Researcher: The binder covers one face of the target, built from helix surfaces and the loops beside them. What is that face like chemically?

Modeller: Mostly greasy, with aromatic and aliphatic side chains. Histidines, other polar groups and a few charged residues are mixed in, so a binder meets both oily patches and places where charge or hydrogen bonding matters. The target is RamA from Pantoea, a DNA-binding transcriptional regulator, and the chain shown may be one domain of it.

Researcher: Here are the two starting sequences.
Target, RamA: MHIILRFDMNILHQQVVKELIVWIEGHVTRHISVDDIAKISGYSKWHLQRIFREETGMSIAEFVRKRKIQRAANILRTGDESILSVALNFGFENQQSFTRVFSACYGIPPARWRSLHRKP
Starting binder, 66 residues: QPIMSPDEEEIRQLLENLQEFMQSEDDEDSPGSVFIRRILERLLEEFDESGIDEDLKEMARRILAQ

The predicted pose of the binder on its target:
Amino acid sequence: MHIILRFDMNILHQQVVKELIVWIEGHVTRHISVDDIAKISGYSKWHLQRIFREETGMSIAEFVRKRKIQRAANILRTGDESILSVALNFGFENQQSFTRVFSACYGIPPARWRSLHRKP
Amino acid sequence: QPIMSPDEEEIRQLLENLQEFMQSEDDEDSPGSVFIRRILERLLEEFDESGIDEDLKEMARRILAQ
């Protein structure tokens, strides 16, 4: 009989990241910091960043930014809120900073993107 | 006292940090408390049949019970 029972740390890391993603999705319209995320996870900021990158391929900050922009784009496509209002709702300091991040994600400014993708 | 593996040392440190967060949190329904409870519940599911140190299993159960 040669059964070896071992806890797989990959399972732990996958579960931590999975629950963290759920938490981030529920808080994406707020000001959230990597420090806050690390405290909740129980890992140091550096250790969590490594785990998160290994599991997802991107940093926590990149993931949060991507989810904010994706959520904002959906609001732009389906509603009539101003670009500034949407930017402020997602925690950007001003429209200029929002436009820069949005353009980096989608390749065109938010107003143009909305015009091209608006649902009738 | 058994000598813990590096993996068990990581789990112990994680549990200690989660315990500290839970003790500092006044609201049991806070998002952080909910997140921690979900992690602990999943860990306990994986601890069964894992051969992990029983002290770590007890620590996880104690934190979850609070």
């Amino acid at each position: 009989m040669h059964i070896i029972l071992r806890f797989d740390m990959n399972i732990l890391h996958q579960q931590v990241v999975k629950e963290l993603i759920v938490w981030i999705e529920g808080h994406v319209t707020r000001h959230i910091s990597v420090d806050d995320i690390a405290k909740i996870s129980g890992y140091s900021k550096w250790h969590l960043q490594r785990i998160f990158r290994e599991e997802t391929g991107m940093s926590i900050a990149e993931f949060v930014r991507k989810r904010k922009i994706q959520r904002a784009a959906n609001i732009l496509r389906t509603g009539d809120e101003s670009i500034l209002s949407v930017a402020l709702n997602f925690g950007f300091e001003n429209q200029q900073s929002f436009t820069r991040v949005f353009s980096a994600c989608y390749g065109i400014p938010p107003a143009r993107w909305r015009s091209l993708h608006r649902k009738p | 006292q058994p000598i813990m593996s590096p993996d068990e040392e990581e789990i112990r440190q994680l549990l200690e940090n989660l315990q500290e967060f839970m003790q500092s949190e006044d609201d049991e329904d806070s998002p952080g408390s909910v997140f921690i409870r979900r992690i602990l519940e999943r860990l306990l599911e994986e601890f069964d049949e894992s051969g992990i140190d029983e002290d770590l299993k007890e620590m996880a159960r104690r934190i979850l019970a609070q």

Modeller: Nobody has measured binding here; the structures and the effects we discuss all come from a structure prediction model. In the starting complex, binder helices 1 and 2 and the loop after helix 2 make the contacts.

Researcher: The first variant changes helix 2 twice: F35→W and R38→Q. In the start, F35 sits against target E19, L20, W23, I40 and S41, while R38 lies along E19. What happens?

Modeller: The pair is disfavored by the calculation, so the start remains the running best. Neither new side chain is placed with confidence, so its contacts are unknown. One possible reason is that glutamine gives up the positive charge facing E19, but the pair can't be separated.

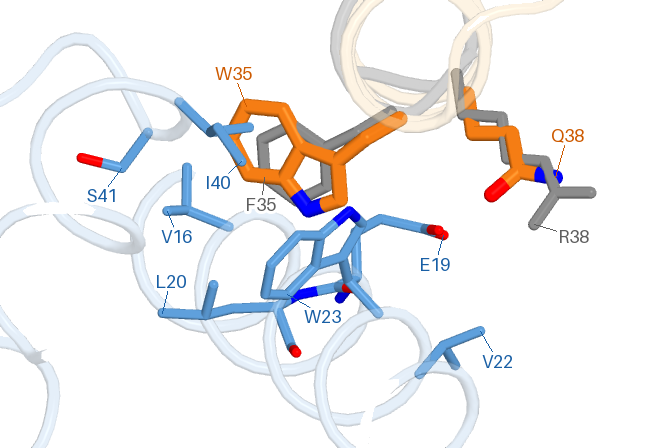
F35→W and R38→Q on the binder, old side chains gray, new ones orange, with target residues including E19, L20, W23 and I40 in blue. Here and below, any dashes link polar atoms that lie close in one sampled model; the text follows the consensus of the predictions, so the two can differ.

Researcher: Now D7→Y, early in helix 1. D7 rests against target M9.

Modeller: This variant comes out behind in the prediction, and D7 stays. The model is unsure where the tyrosine goes. The replacement removes a negative charge, and acids near the start of a helix often help to stabilize it, so that loss may contribute.

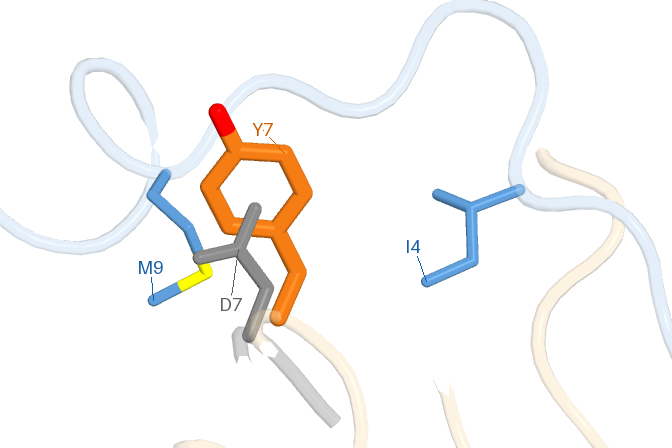
D7→Y on the binder, with target I4 and M9.

Researcher: Next, two neighbors at the start of helix 2, P31→A and G32→T. P31 touches target W23 and H27; G32 makes only slight contact with W23 and I40.

Modeller: Together they are computed to be favorable, and both are carried forward. A31 keeps just a light touch on W23 and H27. T32 hydrogen-bonds to W23 and lies against I40. The likely gain is that threonine brings a hydroxyl and a methyl where glycine has no side chain, though the pair was not split.

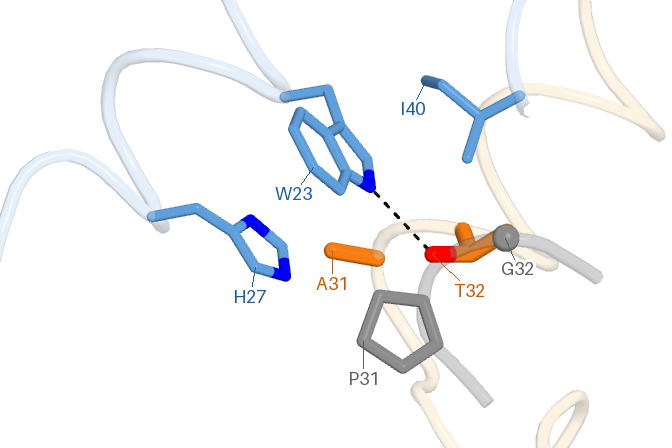
P31→A and G32→T on the binder, with target W23, H27 and I40.

Researcher: On that running best, take I39→V in helix 2 with S50→T in the loop after it. I39 contacts target Q15, V16 and E19; S50 contacts F7.

Modeller: Predicted affinity is higher again, so the running best now holds four replacements: P31→A, G32→T, I39→V and S50→T. V39 keeps V16 and E19 but lets go of Q15. T50 keeps F7 and adds L5, perhaps because threonine has an extra methyl. Which of the two matters more is not known.

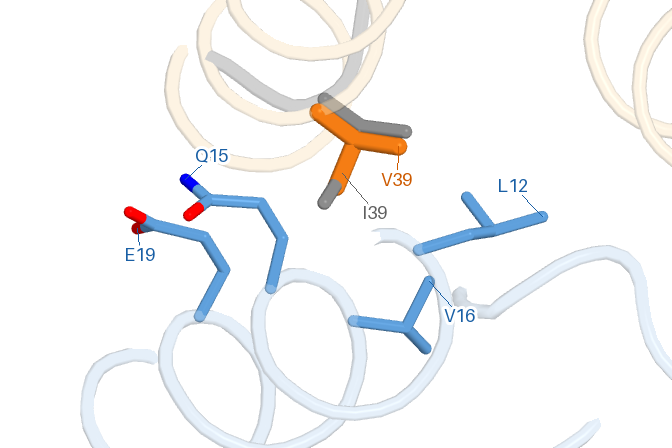
I39→V on the binder, with target L12, Q15, V16 and E19.

Researcher: What about I11→V in helix 1 together with F35→R in helix 2? I11 touches target F7 and M9. F35 now lies against V16, E19, L20, I40 and S41.

Modeller: The modelled interaction gets weaker, and neither replacement is kept. V11 holds on to F7 and M9. R35 forms a salt bridge with E19 but loses V16, L20, I40 and S41. Nearby, R38 and V39 lose their contacts too, while T32, S33 and I36 pick some up. The salt bridge probably doesn't repay the lost greasy contact, though I11→V came along as well.

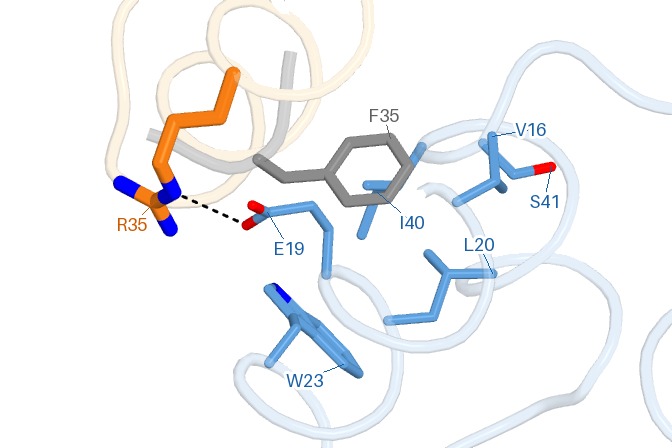
F35→R on the binder, with target V16, E19, L20, W23, I40 and S41.

Researcher: Back to position 7 with D7→P, on its own. The aspartate still sits against M9.

Modeller: It is strongly disfavored by the calculation, a larger drop than with tyrosine. Proline's position is uncertain in the model. It also lacks the acid, which fits the earlier inference, but the contacts don't say why the drop is so large. D7 stays.

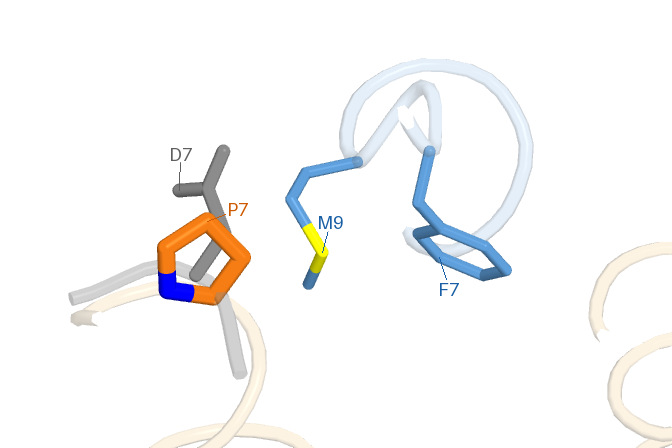
D7→P on the binder, with target F7 and M9.

Researcher: Consider two loop positions, E28→K and T50→S. E28 has no lasting contact with the target; T50 touches L5 and F7.

Modeller: Predicted affinity is lower, and the running best is unchanged. K28 is as detached from the target as E28 was. S50 keeps F7 but loses L5, which is what a missing methyl could do. That makes T50→S the likelier cause, without ruling out the charge reversal at 28.

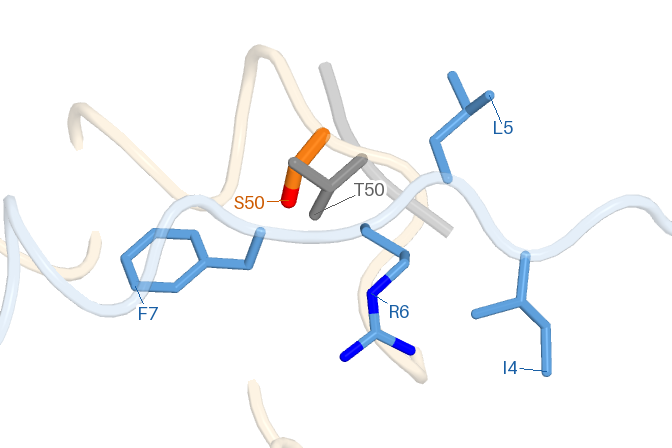
T50→S on the binder, with target I4, L5, R6 and F7.

Researcher: Here is I11→V again, now paired with R38→E. I11 touches F7 and M9, and R38 lies along E19.

Modeller: The variant falls behind the running best in the prediction, so both originals remain. V11 keeps the two contacts of I11. E38 still lies against E19, but now two negative charges face each other, and their repulsion is the likely problem. I11→V has only been seen in pairs, so its own effect stays open.

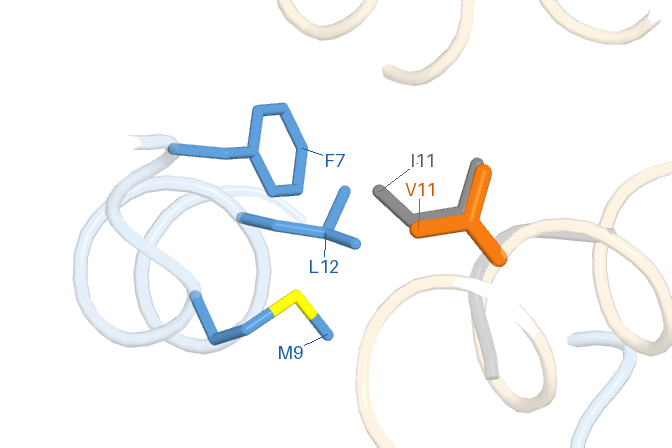
I11→V on the binder, with target F7, M9 and L12.

Researcher: A single replacement in helix 2: L43→I. L43 contacts target F7 and L12.

Modeller: The calculation sees practically no difference, and leucine is retained. I43 holds L12 but loses F7. The two side chains are equally greasy and the same size, which may be why the exchange costs so little.

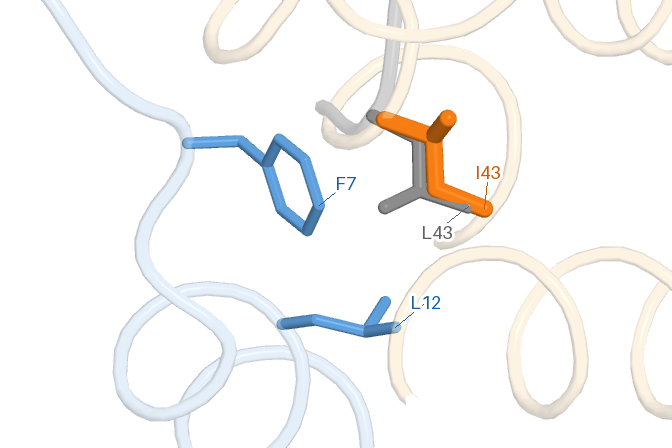
L43→I on the binder, with target F7 and L12.

Researcher: And F35→S, alone this time? The phenylalanine covers V16, E19, L20, I40 and S41.

Modeller: It is computed to be very unfavorable. S35 just grazes E19, and the other four contacts are gone. Serine is small and polar, so it probably can't fill the greasy space that phenylalanine occupies. With no second replacement, the loss belongs to position 35, and F35 stays.

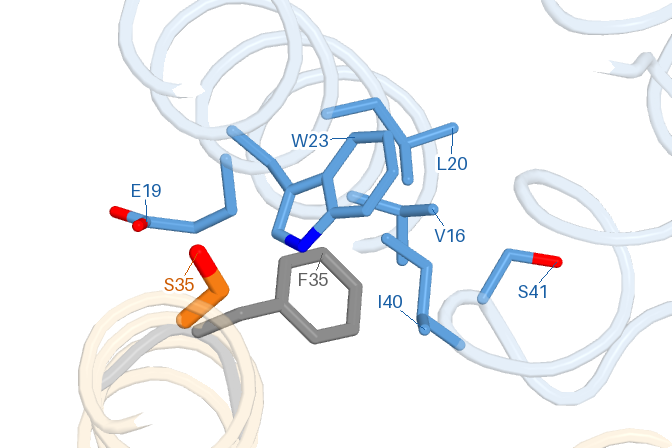
F35→S on the binder, with target V16, E19, L20, W23, I40 and S41.

Researcher: Then D7→I with L43→F. D7 sits against M9; L43 touches F7 and L12.

Modeller: Predicted affinity is much lower, and the running best stands. Neither new side chain has a reliable position. Isoleucine, like tyrosine and proline, removes the acid at position 7, so that may be part of it. Whether phenylalanine at 43 does harm can't be told from this pair.

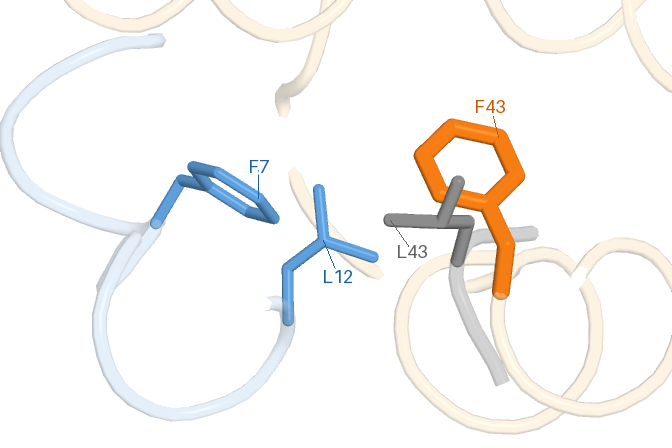
L43→F on the binder, with target F7 and L12.

Researcher: Two acids become bases in the next variant: E16→K in helix 1 and E46→R in helix 2. E16 has no stable partner on the target, whereas E46 touches F7 and I11.

Modeller: The pair is disfavored by the calculation, so both glutamates remain. K16 finds no stable partner either, and R46 keeps both F7 and I11. The contacts therefore don't explain the loss, and it can't be assigned to one position.

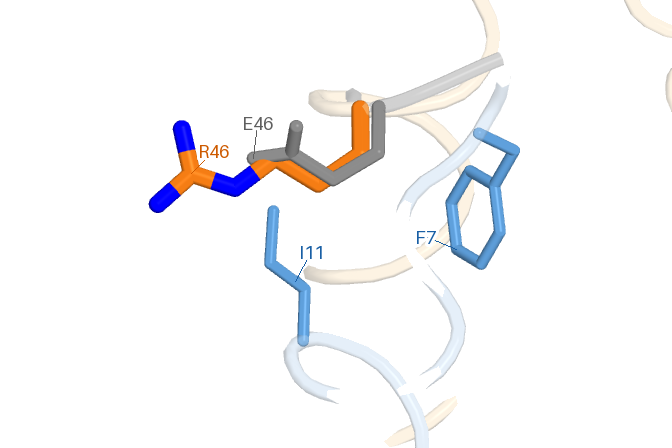
E46→R on the binder, with target F7 and I11.

Researcher: How about E10→H in helix 1 with V39→N in helix 2? E10 hydrogen-bonds to target H13 and Y43 and also touches M9, Y43 and H47. V39 lies against V16 and E19.

Modeller: This one drops far behind in the prediction, and neither replacement is kept. The model can't settle the position of either side chain. E10 has a negative charge close to two target histidines, and histidine can't supply that, which may account for part of the loss. Asparagine at 39 could matter too.

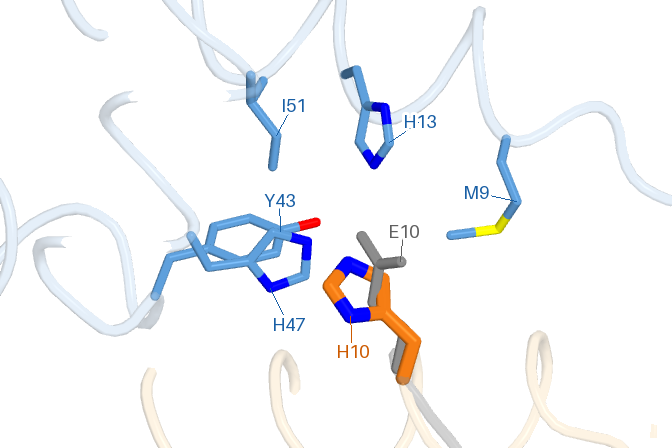
E10→H, with the variant laid onto the earlier design's pose, near target M9, H13, Y43, H47 and I51.

Researcher: Near the end of helix 2, take F47→A by itself. F47 touches target F7.

Modeller: The modelled interaction gets stronger, and A47 joins the running best as its fifth replacement. The small side chain still reaches F7. R42 gains I11, while T50 loses F7 and keeps L5. These contacts don't clearly explain the gain; one possible factor is that alanine suits a helix well.

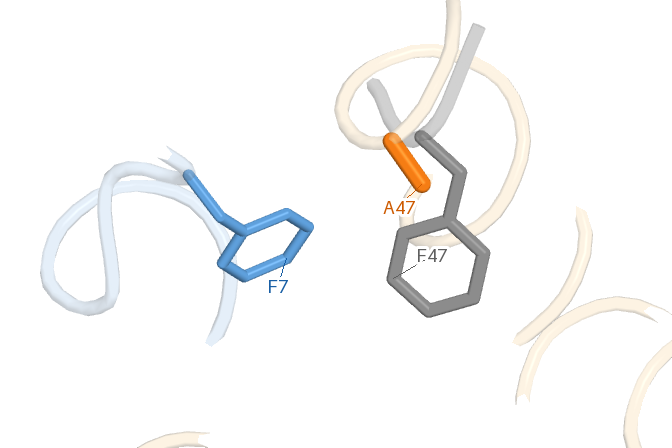
F47→A on the binder, with target F7.

Researcher: With alanine in place, what does I52→M do? I52, in the loop after helix 2, also touches F7.

Modeller: It comes out level with the running best in the prediction, so isoleucine is retained. M52 keeps F7, and T50 touches F7 again as well. Both side chains are greasy and of similar size, which probably makes them interchangeable here.

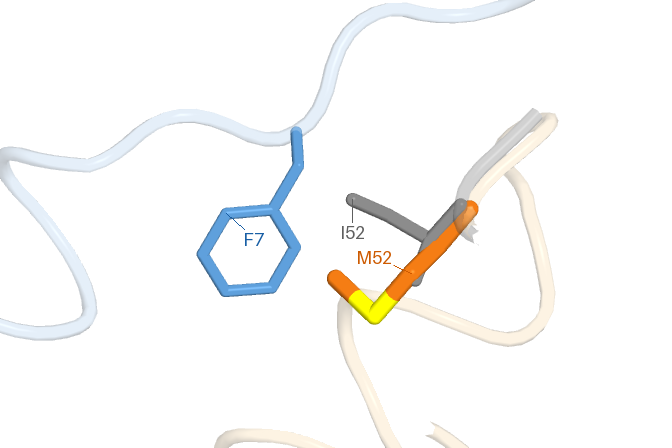
I52→M on the binder, with target F7.

Researcher: Now a charge swap within helix 2: R42→D and E46→R. R42 contacts I11 and Q15; E46 contacts F7 and I11.

Modeller: Predicted affinity is about unchanged, and the running best keeps its original pair. D42 holds Q15 but loses I11. R46 keeps F7 and I11 and adds a side-chain hydrogen bond to the backbone of target D8. T50 gains F7, while L14 and L43 both lose L12. Gains and losses may simply cancel.

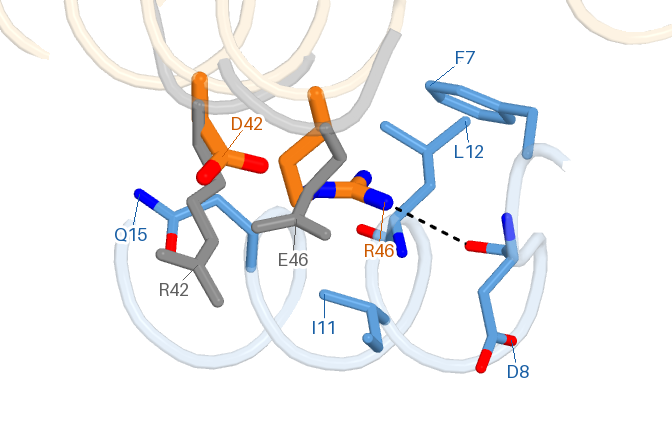
E46→R and R42→D on the binder, with target F7, D8, I11, L12 and Q15.

Researcher: Position 46 alone, then: E46→S, with the glutamate touching F7 and I11.

Modeller: The calculation again finds no real difference, and E46 stays. S46 still touches F7 and I11. T50 gains F7, and G51 forms a backbone-to-backbone hydrogen bond with target L5, while L43 loses L12. The glutamate's charge does not seem essential at this spot.

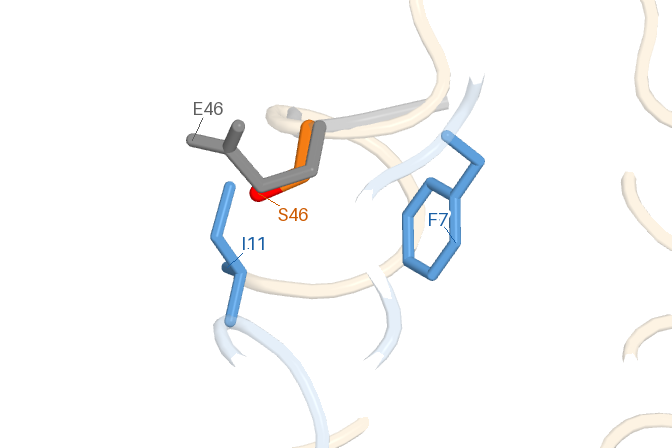
E46→S on the binder, with target F7 and I11.

Researcher: Another pair: A47→P in helix 2 and I52→R in the loop. Both current residues touch F7.

Modeller: Together they are computed to be highly unfavorable, and neither is carried forward. Both new side chains are left without a dependable position. Proline inside a helix tends to disrupt it, which is a plausible cause, but arginine at 52 was changed at the same time.

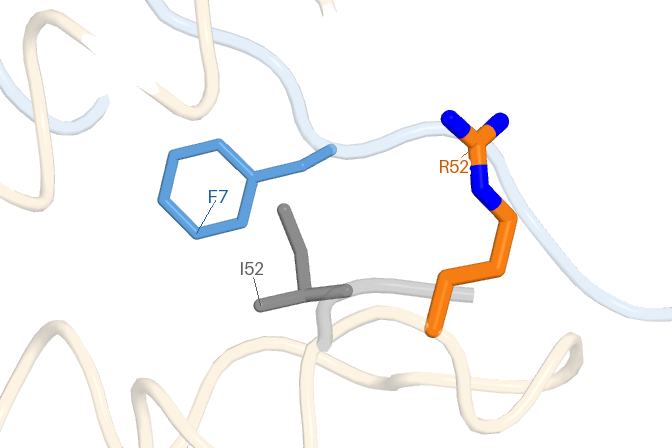
I52→R, with the variant laid onto the earlier design's pose, near target F7.

Researcher: Which design ends up as the overall best?

Modeller: The one with P31→A, G32→T, I39→V, S50→T and F47→A. Its predicted affinity is much higher than the start's, and the model is confident of its interface.
Final binder: QPIMSPDEEEIRQLLENLQEFMQSEDDEDSATSVFIRRVLERLLEEADETGIDEDLKEMARRILAQ

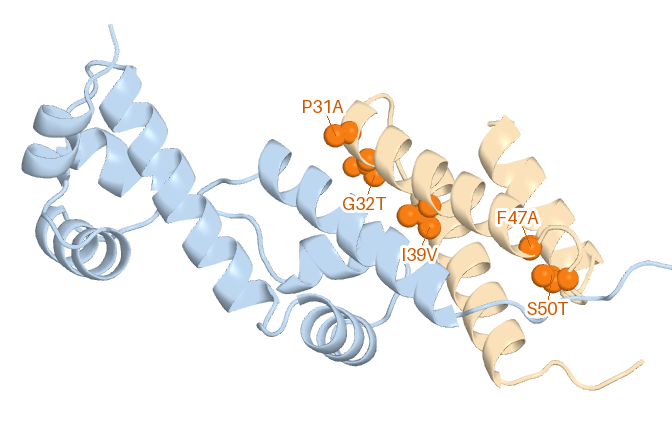
The whole final complex, target pale blue and binder pale orange, with the side chains that differ from the start as orange spheres.

Researcher: What does this target want from a binder, then?

Modeller: The predictions favor a large greasy residue at 35, against target L20 and I40. Phenylalanine is the best choice tried: serine alone costs a great deal, and arginine and tryptophan did poorly in pairs. Beside it, a compact greasy residue at 39 suits V16, and a positive charge at 38 suits E19. An acid at 38 is best avoided, though that evidence comes from a pair.

On helix 1, keep the acid at 7, since all three substitutes did worse, two of them on their own. Keep E10 as well, for its hydrogen bonds to H13 and Y43, with the caution that it was only tested alongside position 39. L14 and N17 meet the target around G42 but were never varied.

Around target F7, modest greasy residues are enough. Leucine or isoleucine serves at 43, and isoleucine or methionine at 52. Alanine is favored over phenylalanine at 47, and proline there is a risk. Threonine looks better than serine at 50, where it reaches L5, and threonine at 32 can hydrogen-bond to W23, but both came with partners. Position 46 is tolerant: serine does as well as glutamate.

Most of all, the predictions warn against giving up greasy contact at 35 for a salt bridge, and against losing the acid at 7.